Mutations in a minibinder against glutamyl-tRNA amidotransferase

Target, a sequence from bacterial glutamyl-tRNA amidotransferase: MLIDDIKKRIIVAMKAKNTQERDILKVVLGDLQIQETRKGEALTDAESQQIIRKVIKGNNELLAAANDPAVAEKVGQENAILDSLLPQSLTPEQIVEALAPVADAVLAAGNDGQATGVAMKHLKSNGAEVQGQDVSAAVRQMRAG

Starting minibinder, 63 residues: PIFKRYSDEEVEYIVLLFYRRAKRFKRTDEDIKRFAKQFYPDPEESERFYRYLIEEIRELDAQ

The site lies on the target's helices, where nonpolar residues such as I24, V27, I34 and V55 sit among charged ones such as R22, D23, K26, D31 and E78. The binder meets it with helices 1 and 2 and nearby loops. All structures and binding effects described here are predicted by computation, and none is measured in a laboratory. Each step mutates the binder and compares the result with the parent sequence, meaning the best design so far.

1. Binder F25, in helix 1, rests against target I51, K54 and V55. What does F25P do? Prediction: The predicted effect is negative, and the variant has no reliable bound pose. Proline removes the aromatic ring and also lacks the backbone NH that helices use for hydrogen bonding, so both lost packing and local distortion are plausible causes. The starting design remains the parent sequence.

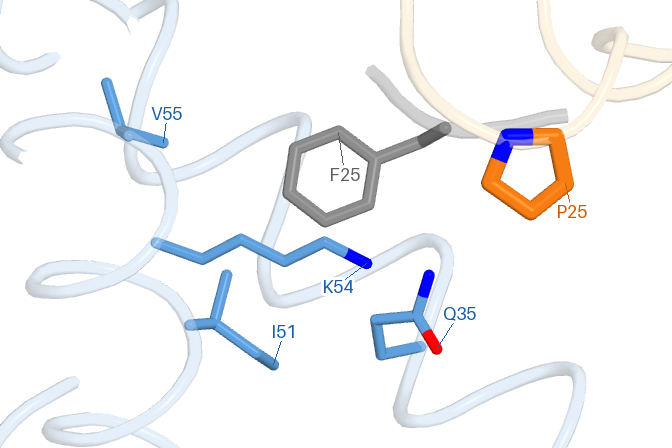
F25P, laid onto the earlier design's pose, with the old side chain in gray, the new one in orange and target Q35, I51, K54 and V55 in blue. In every panel, a dashed line is a polar contact in that particular model; the discussion ignores those that don't recur across predictions.

2. Binder R20, also in helix 1, lies against target L62. How does R20I compare? Prediction: Predicted affinity decreases, so R20 stays. Isoleucine might seem a natural partner for leucine, but it may be too short to cover the distance that arginine spans. The variant's placement is too uncertain to check this.

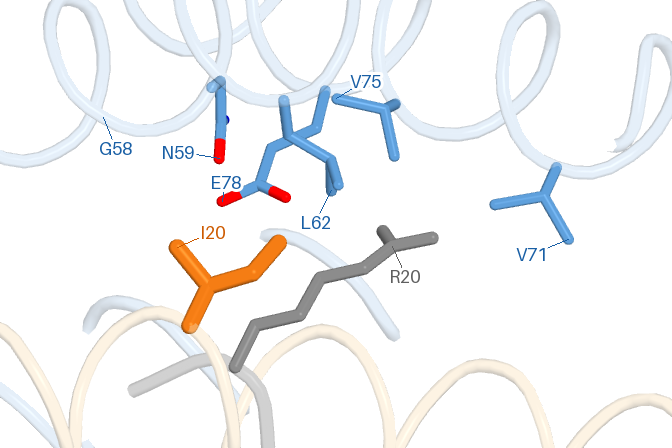
R20I with target G58, N59, L62, V71, V75 and E78.

3. Binder I14, in helix 1, touches target D23 and V27. Binder R27, in the loop after that helix, forms a salt bridge with target D31, touches target I34 and lies near the like charge of target R38. What follows from I14R with R27G? Prediction: The pair has a negative predicted effect and is dropped. No dependable pose emerges. Placing a charge beside target V27 could be costly, as could loosening the loop with glycine, but the two effects cannot be separated.

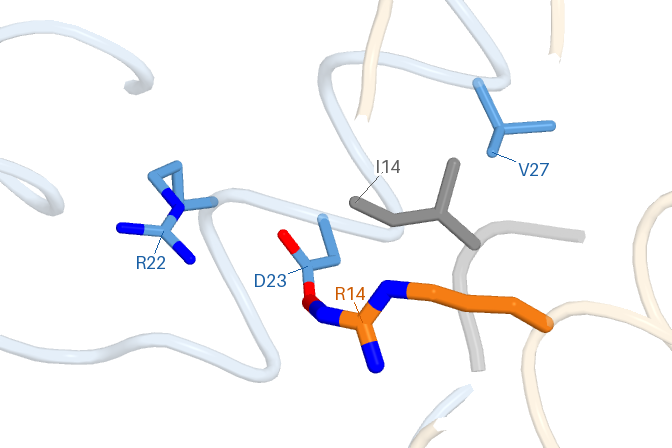
I14R beside target R22, D23 and V27.

4. What happens when F25L puts an aliphatic side chain in place of the helix 1 ring that meets target I51, K54 and V55? Prediction: Predicted affinity decreases, and the binder cannot be placed with confidence. Leucine suits a helix well, so backbone distortion is an unlikely explanation here. Together with the proline result, this suggests that the patch favors the size or flat shape of phenylalanine, which is retained.

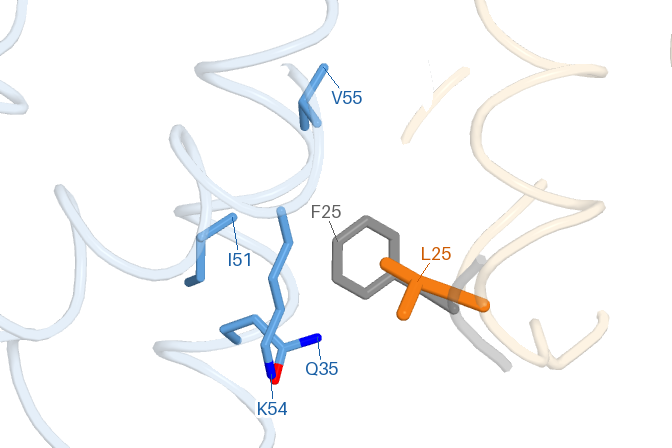
F25L among target Q35, I51, K54 and V55.

5. Binder E10, in helix 1, makes a salt bridge with target R22 while sitting near the negative charge of target D23. What is the effect of neutralizing it with E10Q? Prediction: The predicted effect is negative, with no clear bound arrangement. The attraction to target R22 probably outweighs any repulsion from target D23. The parent sequence keeps E10.

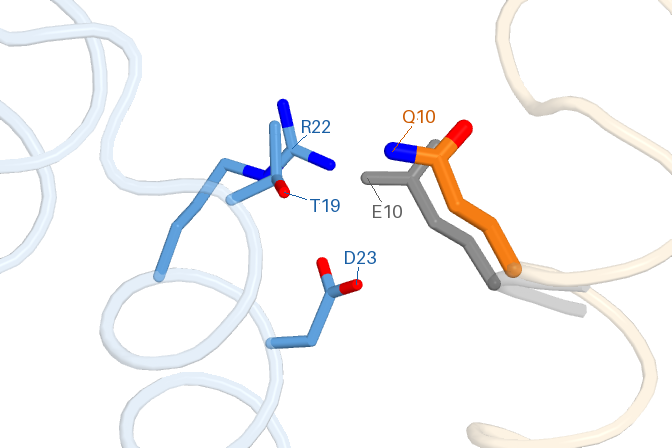
E10Q near target T19, R22 and D23.

6. I14V shortens the helix 1 side chain that contacts target D23 and V27 by one carbon. Does that matter? Prediction: Predicted affinity decreases, and the mutation is set aside. There is no trustworthy pose to inspect, but the result suggests that the full length of isoleucine is needed to fill this space.

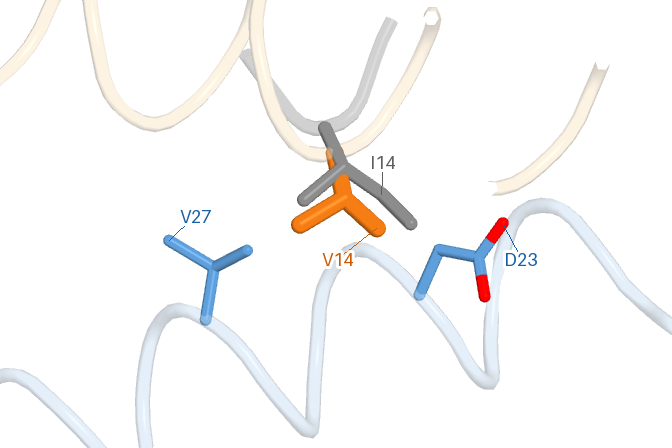
I14V next to target D23 and V27.

7. In helix 2, binder Q38 lies against target K26 and hydrogen-bonds with it, while binder F39 touches target K26 and V27. How do Q38N and F39E fare together? Prediction: Their predicted effect is negative, and neither is kept. The bound geometry is unresolved. Glutamate could in principle pair with target K26, but it gives up the ring covering target V27, and asparagine has less reach than glutamine. Either change could be responsible.

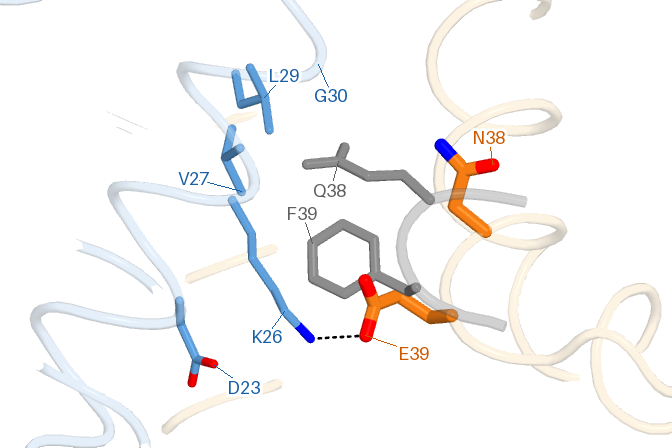
Q38N and F39E with target D23, K26, V27, L29 and G30.

8. Binder Q38, in helix 2, hydrogen-bonds to the backbone of target K26. What does Q38D do beside this lysine? Prediction: Predicted affinity decreases, leaving the parent sequence as it is. No pose is well defined. Aspartate is short, costly to bury and unable to donate a side-chain hydrogen bond, drawbacks that may exceed any attraction to the lysine.

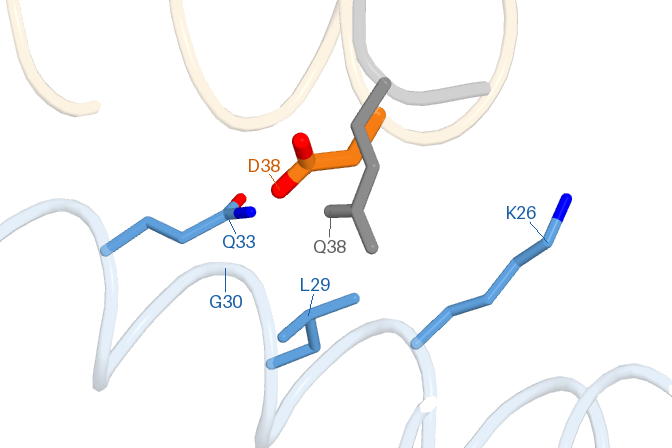
Q38D with target K26, L29, G30 and Q33.

9. Binder loop residue R27 pairs with target D31, touches target I34 and sits near the positive target R38. What comes of R27V? Prediction: Predicted affinity is about unchanged, and R27 is retained. Valine only grazes target I34 and R38. In this parent sequence, relief from charge repulsion may offset the lost salt bridge.

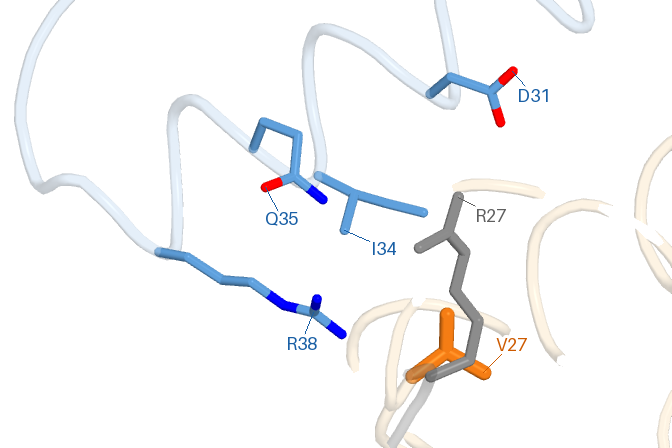
R27V near target D31, I34, Q35 and R38.

10. Binder R34, in helix 2, leans on target T37. How does the design respond to R34I? Prediction: Predicted affinity increases greatly, and R34I enters the parent sequence. The isoleucine contacts target Q33 and I34 as well as T37, so a compact nonpolar side chain probably fits this surface better than a long charged one. Nearby, binder F35 gains contact with target G30, and binder Q38 with target L29. Losses elsewhere include a hydrogen bond between the binder's K26 backbone and target R38.

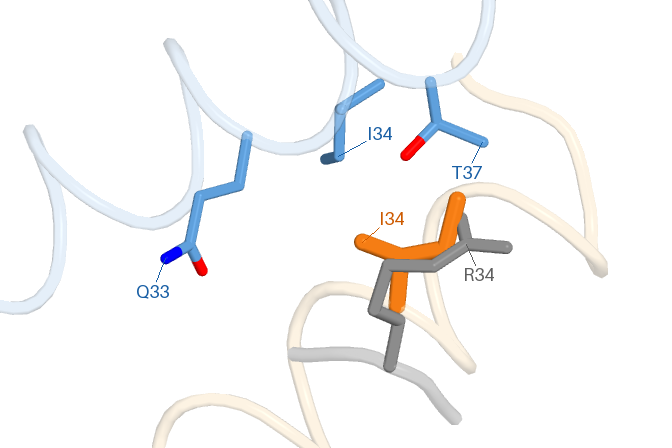
R34I facing target Q33, I34 and T37.

11. With R34I in place, binder loop residue R27 still forms its salt bridge with target D31 and touches target I34. What does R27M do? Prediction: The predicted effect is strongly negative, so arginine stays. Methionine makes only glancing contact with target I34 and R38, while binder Y6 and E10 lose packing against target D23, and binder Y13 against target K74. The missing salt bridge is not a full explanation, since valine gives it up without a clear cost in step 9. It may matter more in this parent sequence, but the contacts do not settle that.

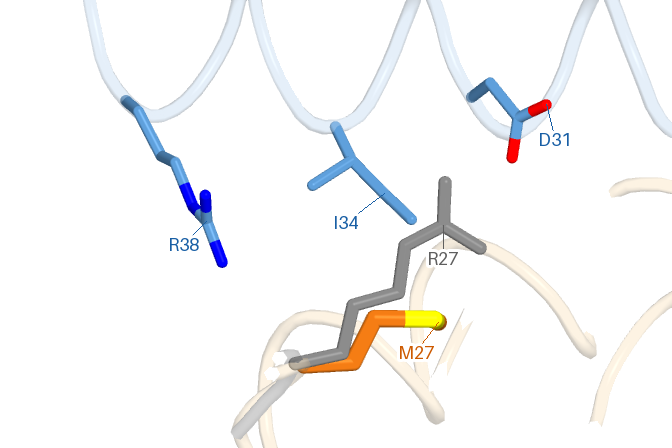
R27M with target D31, I34 and R38.

12. Binder D31, in helix 2, touches target I34 and forms a salt bridge with target R38. What results from lengthening it with D31E? Prediction: Predicted affinity decreases, and aspartate is kept. Glutamate preserves both interactions, so the local contacts do not explain the result. The extra length may shift the binder: its I34 loses contact with target Q33, although hydrogen bonds appear elsewhere.

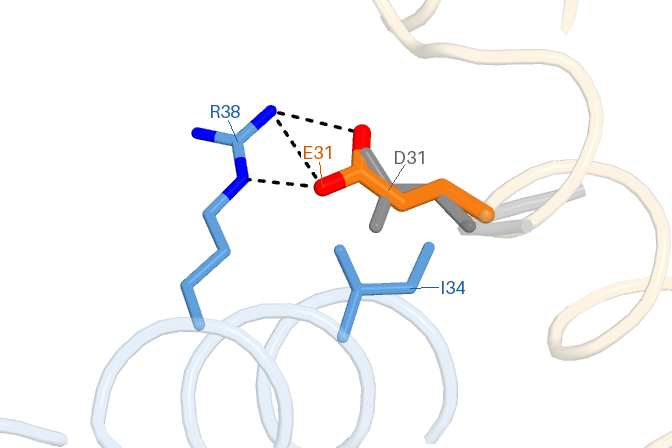
D31E beside target I34 and R38.

13. Binder R5, in the loop before helix 1, just brushes target R22, and binder D31 meets target I34 and R38. What is the combined effect of R5Y and D31Q? Prediction: Predicted affinity decreases sharply, with no convincing pose, and both mutations are discarded. Glutamine cannot form the salt bridge to target R38, which may contribute, but the tyrosine's share is unknown.

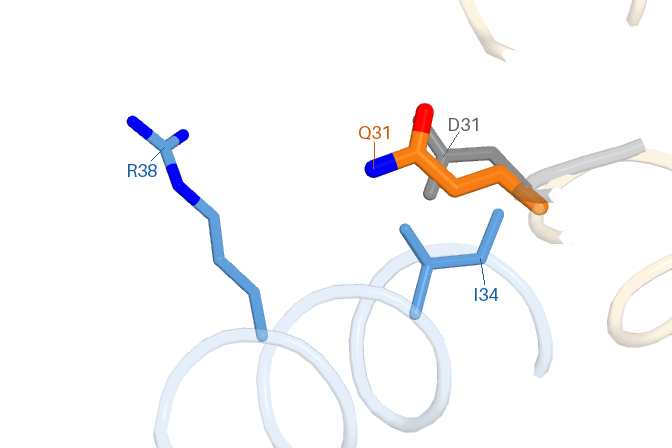
D31Q with target I34 and R38.

14. Binder Q38, in helix 2, now touches target L29 and G30 and hydrogen-bonds to the backbone of target K26. How does Q38I compare? Prediction: The predicted effect is positive, and Q38I is carried forward. Isoleucine gives up the hydrogen bond and settles against target K26, L29 and G30. Read alongside Q38D, this suggests that the position benefits more from nonpolar packing than from a polar or charged group.

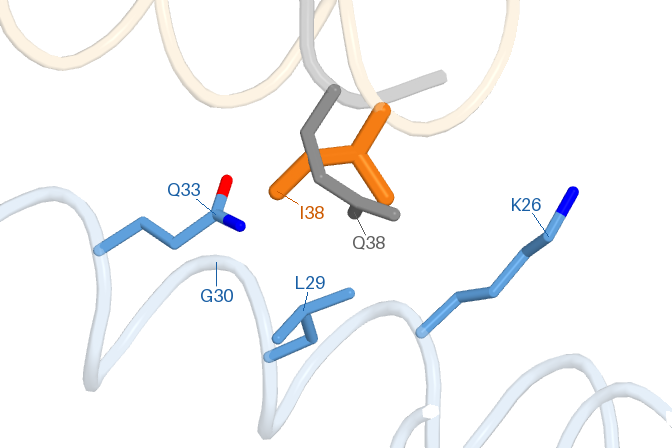
Q38I among target K26, L29, G30 and Q33.

15. Binder F18, in helix 1, has no lasting contact with the target, while binder F35, in helix 2, touches target V27. What happens with F18V and F35Y together? Prediction: Predicted affinity increases, and both join the parent sequence. Y35 lies against target V27, G30 and I34 and hydrogen-bonds to target D31, whereas V18 scarcely reaches target V27. Binder Y13 also gains a hydrogen bond to target Q20, while binder I34 loses contact with target T37. The new hydroxyl offers a plausible explanation, but the smaller V18 could also change how the helices settle, so neither mutation can be credited alone.

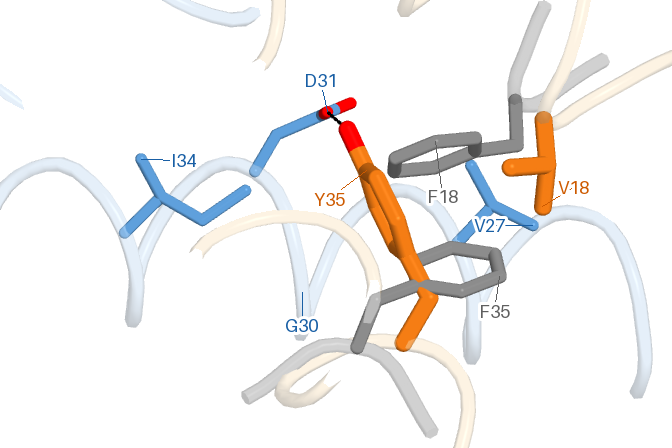
F35Y and F18V with target V27, G30, D31 and I34.

16. Binder R21, in helix 1, forms salt bridges with target D31 and E78 and also touches target V27 and V55. Binder D31, in helix 2, rests on target I34. What follows from reversing both charges with R21E and D31R? Prediction: The predicted effect is negative, and the parent sequence stands. E21 still touches target V27 and V55, but loses the salt bridges and puts a negative charge near target D31. The new R31 pairs with that aspartate, yet lies close to target R38. The lost bridges and like-charge encounters probably outweigh the new pairings, which include binder R20 with target E78.

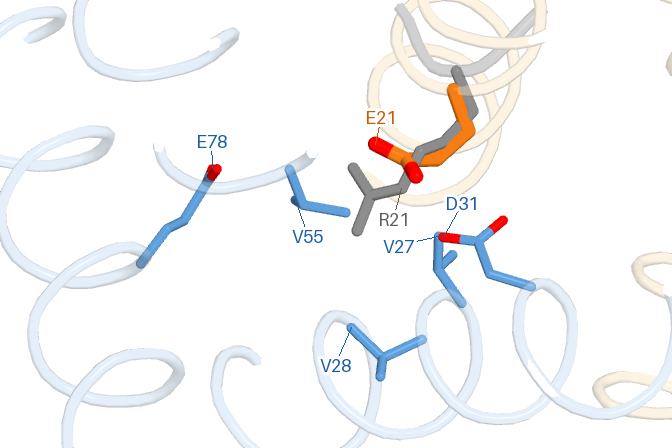
R21E with target V27, V28, D31, V55 and E78.

The best design overall comes from step 15. It carries F18V, R34I, F35Y and Q38I, and its predicted affinity is far higher than that of the starting design.

Final sequence: PIFKRYSDEEVEYIVLLVYRRAKRFKRTDEDIKIYAKIFYPDPEESERFYRYLIEEIRELDAQ

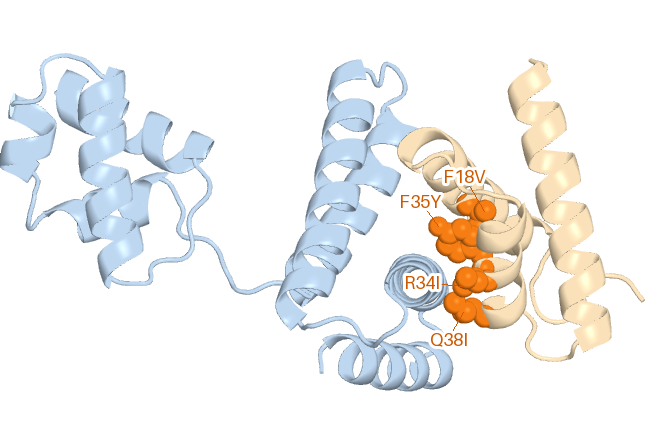
The whole final complex, with the target in pale blue, the binder in pale orange and side chains that differ from the start as orange spheres.

Against this target, the predictions favor a largely nonpolar face on binder helix 2, covering the target helix from K26 to I34. Isoleucine is preferred at binder positions 34 and 38, each supported by a single mutation, with the larger gain at 34. Binder Y35 adds a hydrogen bond to target D31, though it is tested only together with V18, and binder F39 covers target K26 and V27.

On binder helix 1, the predictions favor a full-length isoleucine at 14, an aromatic ring at 25 and the long arginine at 20. They also favor keeping complementary charges, with binder E10 facing target R22, binder R21 facing target D31 and E78, and binder loop residue R27 facing target D31, although the evidence at 27 is mixed. Aspartate remains the preferred residue at binder position 31. The changes to avoid, as far as these predictions go, are shrinking binder residues 14 or 25, placing acidic side chains on the nonpolar face of helix 2, and neutralizing or reversing the charges that pair with the target.